The target was bacterial thioredoxin.

Target sequence: MTAPTAASSATKATIPCAQCRTLNRVDLSRIADGPRCAKCQAPLALDHPVPVGDADFDRVMADSPVPVLVDFYADWCGPCRAMAPQLDAYAKRSAGSVLVAKVDTDRAPNVSQRFGIRSIPTLAVFVGGREAGREVGAVPIQRLEALVAAARKG

Starting minibinder sequence: PEKFVKTEEELKILMEKMRKHSKLFAEDLYEQRKKQGFSNEEIKKEFIEYMEWIGEEMREHIPEKLKEEFDEYYKRNKEEALKVLEKLLRQ

Predicted complex (target, then binder):
Amino acid sequence: MTAPTAASSATKATIPCAQCRTLNRVDLSRIADGPRCAKCQAPLALDHPVPVGDADFDRVMADSPVPVLVDFYADWCGPCRAMAPQLDAYAKRSAGSVLVAKVDTDRAPNVSQRFGIRSIPTLAVFVGGREAGREVGAVPIQRLEALVAAARKG
Amino acid sequence: PEKFVKTEEELKILMEKMRKHSKLFAEDLYEQRKKQGFSNEEIKKEFIEYMEWIGEEMREHIPEKLKEEFDEYYKRNKEEALKVLEKLLRQ
């Protein structure tokens, strides 16, 4: 690890395919290679939030080598929709160092109930499969960046 | 834009879901912002702005023929959720 090559060795995440829901192991250091779902060949694009639901939430959180910022939302939620462009931009600039996921609370009632999601948006950070913090309501993206930074330290 | 509802009956169901969520949002916002050290005035201002924002955004997804009914439901929803928040702020 003292060679001139950058020293990052724990880089594989579990990513559900947005199209067919197959779980894929994706090397976050090689996102630029354009990873595709092994089953259906759809792109596994990590430059925007990854849809996650009841069936795959635990694997995604537990297997992530980086913090996961989770957007708990619903289609009818105006502030959720207004935050989406900022979260897209954050996912793009943080691809490989933060995994941004989104959970539709209308379609993922078990995860939502388990984490006590009573209002939306709620943005939560998971590290090592454990919730490390959350923000209630639509907040400036800088607050979410701070939440992720705090979660890395703790 | 895509519409959330097509009928008065669907609107009523949506607005009841919204009524419940808005009251829970008032509780969640209060709890979190107090832990973060925000003043009661800051919390109330944020809540009012959130409720206005959500109403404006949702309204664009309501069919024209249902917008007056939406406005009536949403006005009541805002008032009910604000009462929840004001009670918490007085503790």

All structures and binding outcomes described here were computed, not measured.

## Step 1: D28S and F38Y

D28S and F38Y loosened the binder's predicted hold. In binder helix 1, D28 had formed a salt bridge with target R118, hydrogen-bonded to S119 and rested against V136, whereas serine kept only the hydrogen bond. Binder Y38 gained a hydrogen bond to target R143. Losing the carboxylate was the likelier cause, although the edits were not separated.

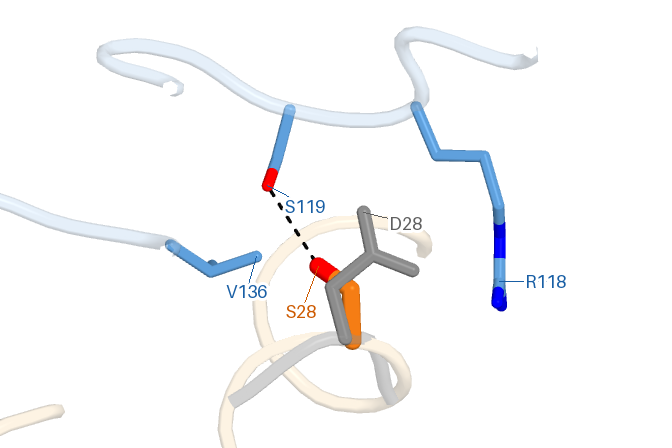
D28S beside target R118, S119 and V136, with the old side chain gray, the new one orange and target residues blue. These views use one predicted model apiece and draw its polar contacts as dashes; the description keeps to bonds found in a majority of the models.

## Step 2: L14A and E27D

L14A with E27D was predicted to reduce affinity. Alanine gave up most of the leucine's contact with target W76, while the shorter acid at binder position 27 still paired with target R118. Reduced burial of the tryptophan may have contributed.

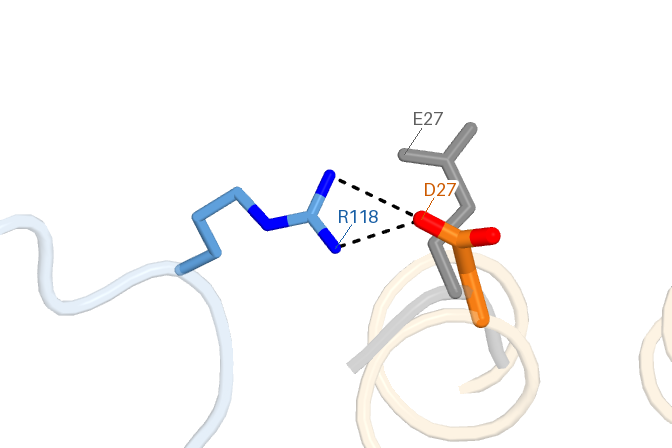
E27D beside target R118.

## Step 3: D28I and Q32A

The binder received D28I and Q32A, and computed binding declined sharply. Isoleucine could not supply the charge that had paired with target R118, nor alanine the side-chain hydrogen bonds to the target backbone at R134 and V136. The modelled complex was too uncertain to show new contacts.

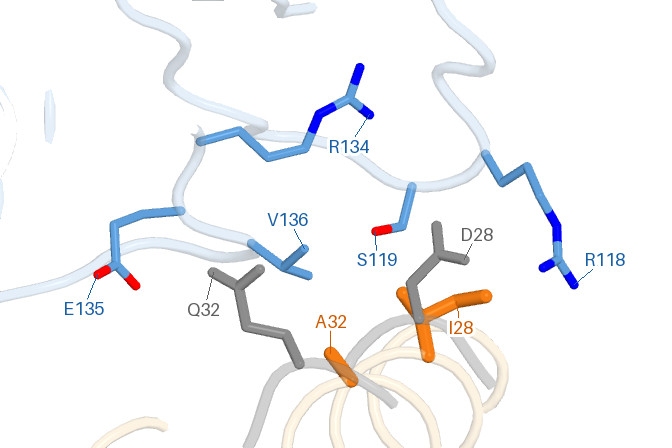
D28I and Q32A with target R118, S119, R134, E135 and V136.

## Step 4: F4L

With F4L applied, binding was expected to persist about unchanged. Leucine at this binder loop position lay against target W76 as phenylalanine had, suggesting that the contact did not require an aromatic ring.

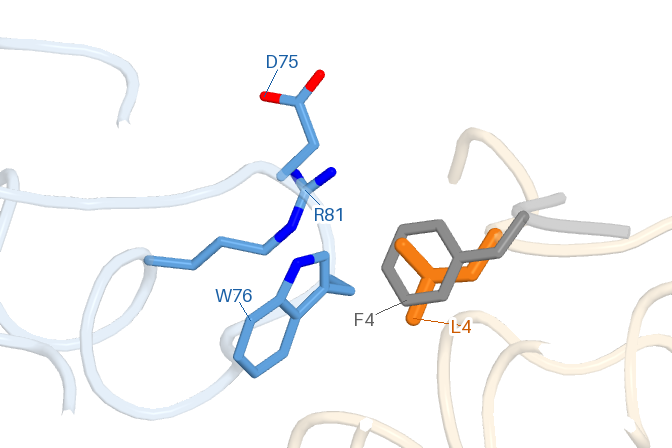
F4L with target D75, W76 and R81.

## Step 5: F25Q

When F25Q was introduced, the modelled complex was weaker. The helix 1 phenylalanine had packed against target S119 and V136. Glutamine hydrogen-bonded to S119 and the I120 backbone but left V136, and binder R33 lost its salt bridge to target E135. The new polar contacts apparently did not repay these losses.

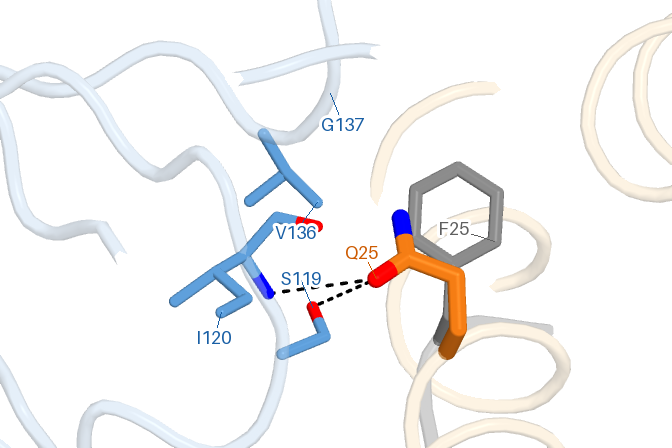
F25Q with target S119, I120, V136 and G137.

## Step 6: H21Q

H21Q tightened the predicted hold. The helix 1 histidine had touched only target W76. Glutamine kept that contact, added S119 and hydrogen-bonded to the backbone of R118 and I120, so its flexible amide probably suited the exposed edge of this target loop. Although binder F4 and L14 lost contact with W76, this variant replaced the starting design as the template for later edits.

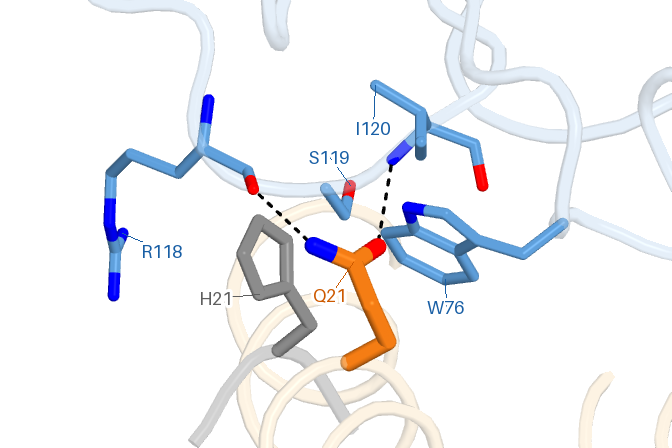
H21Q with target W76, R118, S119 and I120.

## Step 7: E27D and Y50F

E27D with Y50F was predicted to reduce affinity greatly. Binder D27 retained the salt bridge to target R118. In helix 2, Y50 had lain against target G137 and A138 and hydrogen-bonded to the A138 backbone; phenylalanine touched P79 and A138 without that bond. The missing hydroxyl was a plausible cause, but E27D had now appeared in two weaker variants and could have shared the blame.

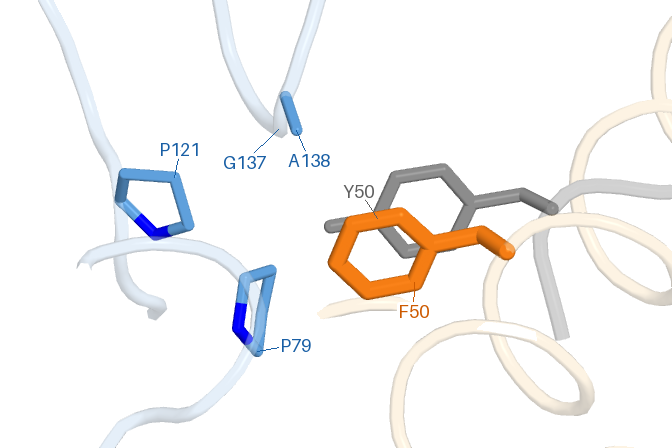
Y50F with target P79, P121, G137 and A138.

## Step 8: F25D and R33K

F25D and R33K were made together, and computed binding fell steeply. In the template, F25 had covered target V136 and G137, and R33 had paired with target E135. The variant could not be placed reliably on the target, so a penalty for putting a carboxylate against that largely nonpolar patch remained a conjecture.

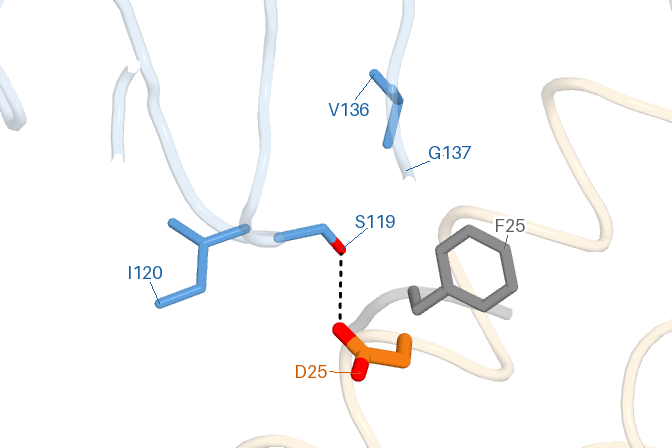
F25D with target S119, I120, V136 and G137.

## Step 9: K17M

With K17M applied, binding was expected to strengthen. Both side chains reached from helix 1 to target W76, but uncharged methionine probably made a better hydrophobic partner for the indole. Binder M18 and M58 also gained contacts with target C77 and P79, respectively. K17M joined H21Q in the template.

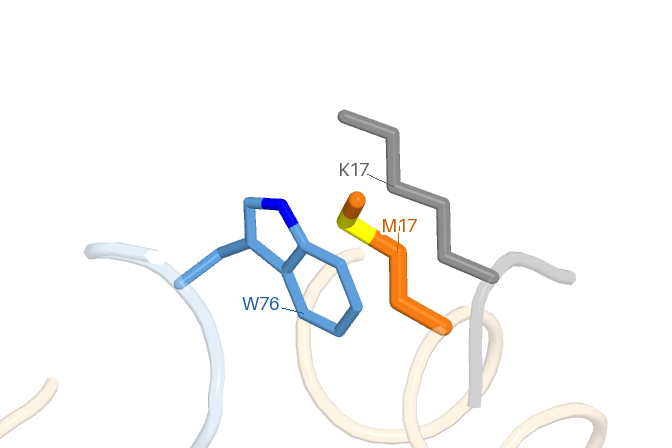
K17M beside target W76.

## Step 10: L24A

Introducing L24A gave a weaker modelled complex. The helix 1 leucine had leaned on target R118 and S119, whereas alanine reached only S119. Binder Q21 also lost its hydrogen bond to the R118 backbone, suggesting that leucine's bulk helped to seat this loop.

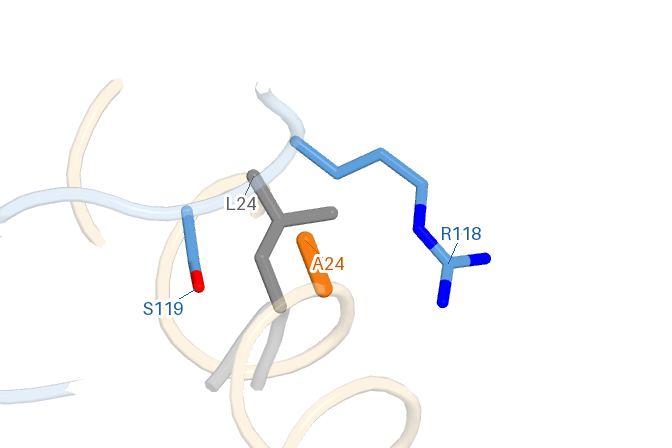
L24A with target R118 and S119.

## Step 11: F4E and D28H

F4E and D28H greatly loosened the predicted hold. In this template, F4 had packed against target G78, R81 and A82, but glutamate only grazed R81. Binder H28 hydrogen-bonded to target R118 and S119, yet the salt bridges to R118 from binder positions 27 and 28 both disappeared. The lost packing, the lost charge pairing or both could have been responsible.

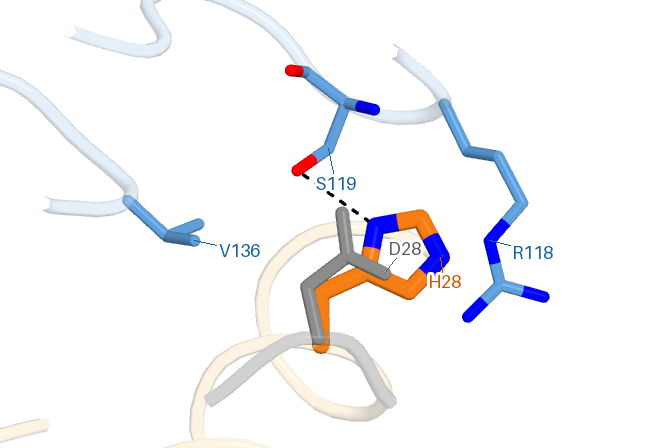
D28H with target R118, S119 and V136.

## Step 12: M58L

M58L was predicted to be roughly affinity-neutral. Leucine in helix 2 covered target G78 and P79 as methionine had, so either nonpolar side chain appeared adequate. The template kept M58.

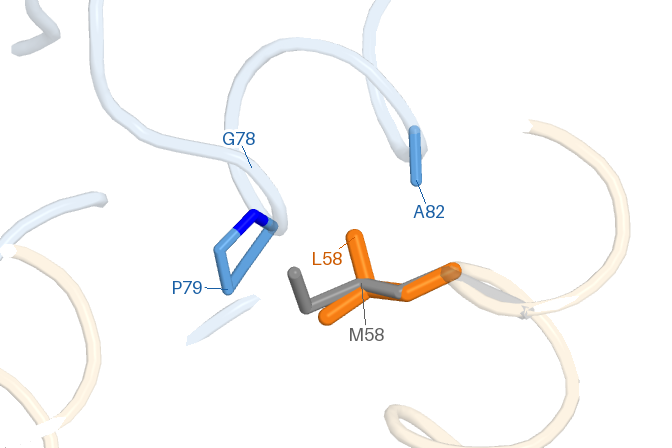
M58L with target G78, P79 and A82.

## Step 13: M18D and Q32L

The binder received M18D and Q32L, and computed binding improved. Binder Q32 had hydrogen-bonded to the target backbone at R134, while leucine packed against R134 and V136 on that strand. Binder M18 had contacted target C77 and P79, but aspartate scarcely reached P79. The added nonpolar packing seemed the likelier benefit, though neither edit was tested alone. Both entered the template.

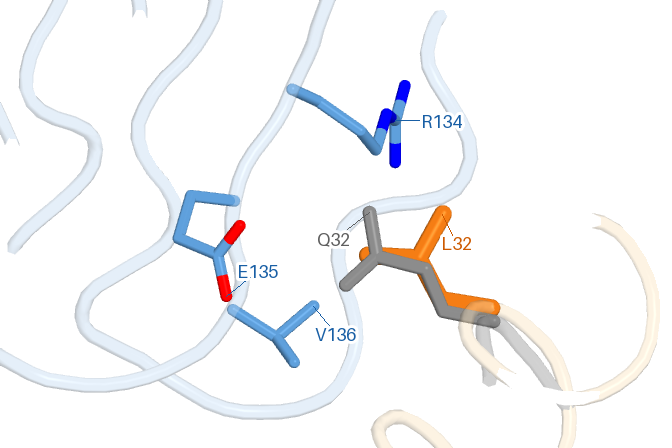
Q32L with target R134, E135 and V136.

## Step 14: M17F

With M17F applied, binding was expected to stay about the same. Phenylalanine kept the contact with target W76 and added C77 and I120, while binder Q21 lost its contact with W76. The broader packing did not explain the unchanged result, and M17 was retained.

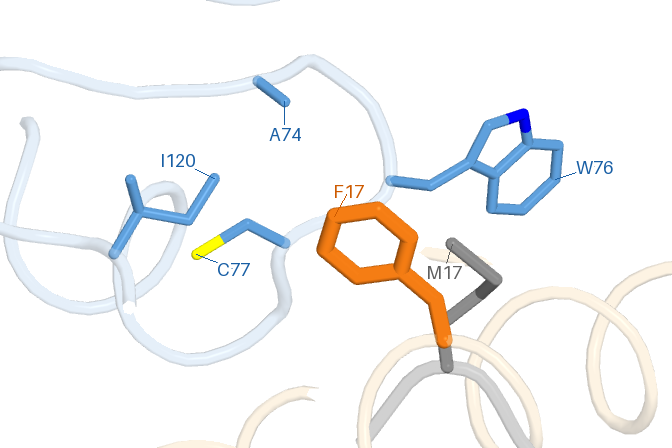
M17F with target A74, W76, C77 and I120.

## Step 15: F25R

When F25R was introduced, the modelled complex was about as tight as before. Arginine preserved the contacts with target V136 and G137, touched S119 and hydrogen-bonded to the I120 backbone. Its long aliphatic stem may have substituted for the ring in a way that the shorter glutamine and aspartate could not. The template kept F25.

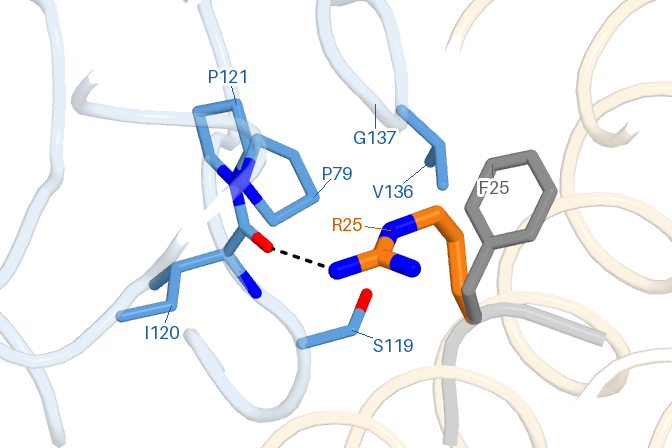
F25R with target P79, S119, I120, P121, V136 and G137.

## Step 16: E31D

E31D left the predicted hold neither tighter nor looser. The shorter helix 1 side chain lost its salt bridge to target R118, which was perhaps dispensable because binder E27 and D28 already engaged that arginine. The edit was not carried forward.

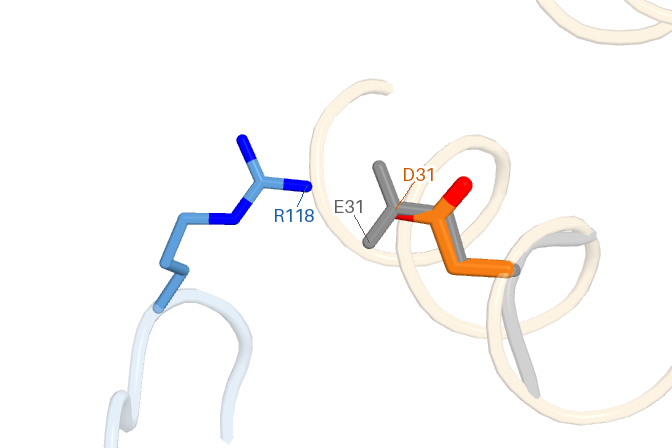
E31D beside target R118.

## Step 17: Q21H and L29W

Q21H with L29W was predicted to reduce affinity. Histidine kept the glutamine's contacts with target W76 and S119 and its bond to the I120 backbone, while tryptophan largely lost the leucine's contact with target V136. The bulky ring may have fitted poorly, but histidine had also fared worse than glutamine in step 6, so either edit could have mattered.

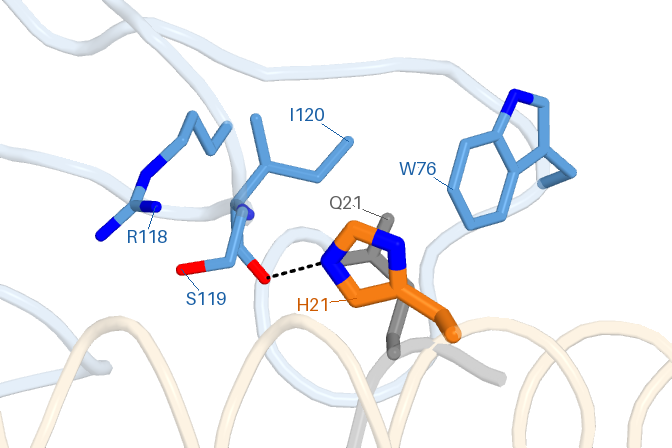
Q21H with target W76, R118, S119 and I120.

## Final design and target preferences

The best design carried K17M, M18D, H21Q and Q32L. It had a confidently modelled interface and was predicted to bind far better than the starting design.

Final sequence: PEKFVKTEEELKILMEMDRKQSKLFAEDLYELRKKQGFSNEEIKKEFIEYMEWIGEEMREHIPEKLKEEFDEYYKRNKEEALKVLEKLLRQ

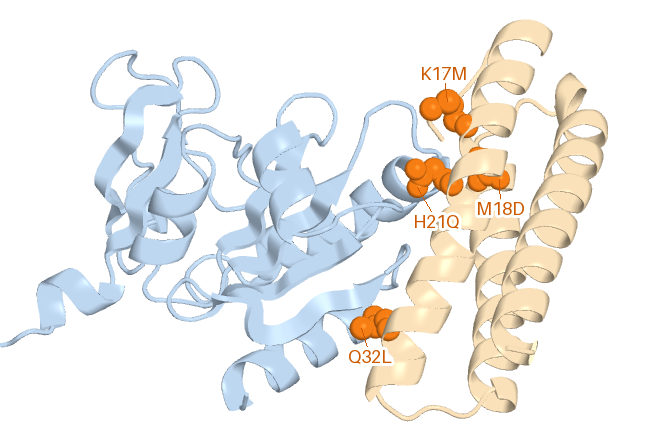
The final complex, with the target pale blue, the binder pale orange and side chains that differ from the start as orange spheres.

At the target's R118–I120 loop, the predictions favored a binder with glutamine at 21 for backbone hydrogen bonding, leucine at 24 for packing and aspartate at 28 for charge pairing. On either side they favored nonpolar cover: methionine or phenylalanine at binder position 17 against target W76, methionine or leucine at 58 against target P79, and phenylalanine or a long-stemmed arginine at 25 against target V136. Paired edits gave less direct support to binder leucines at 29 and 32, also against V136, and to tyrosine at 50, bonded to the target's A138 backbone.

The predictions disfavored shorter polar side chains at binder position 25 and alanine at 24. Every variant lacking D28 also fared worse, although each carried a second edit.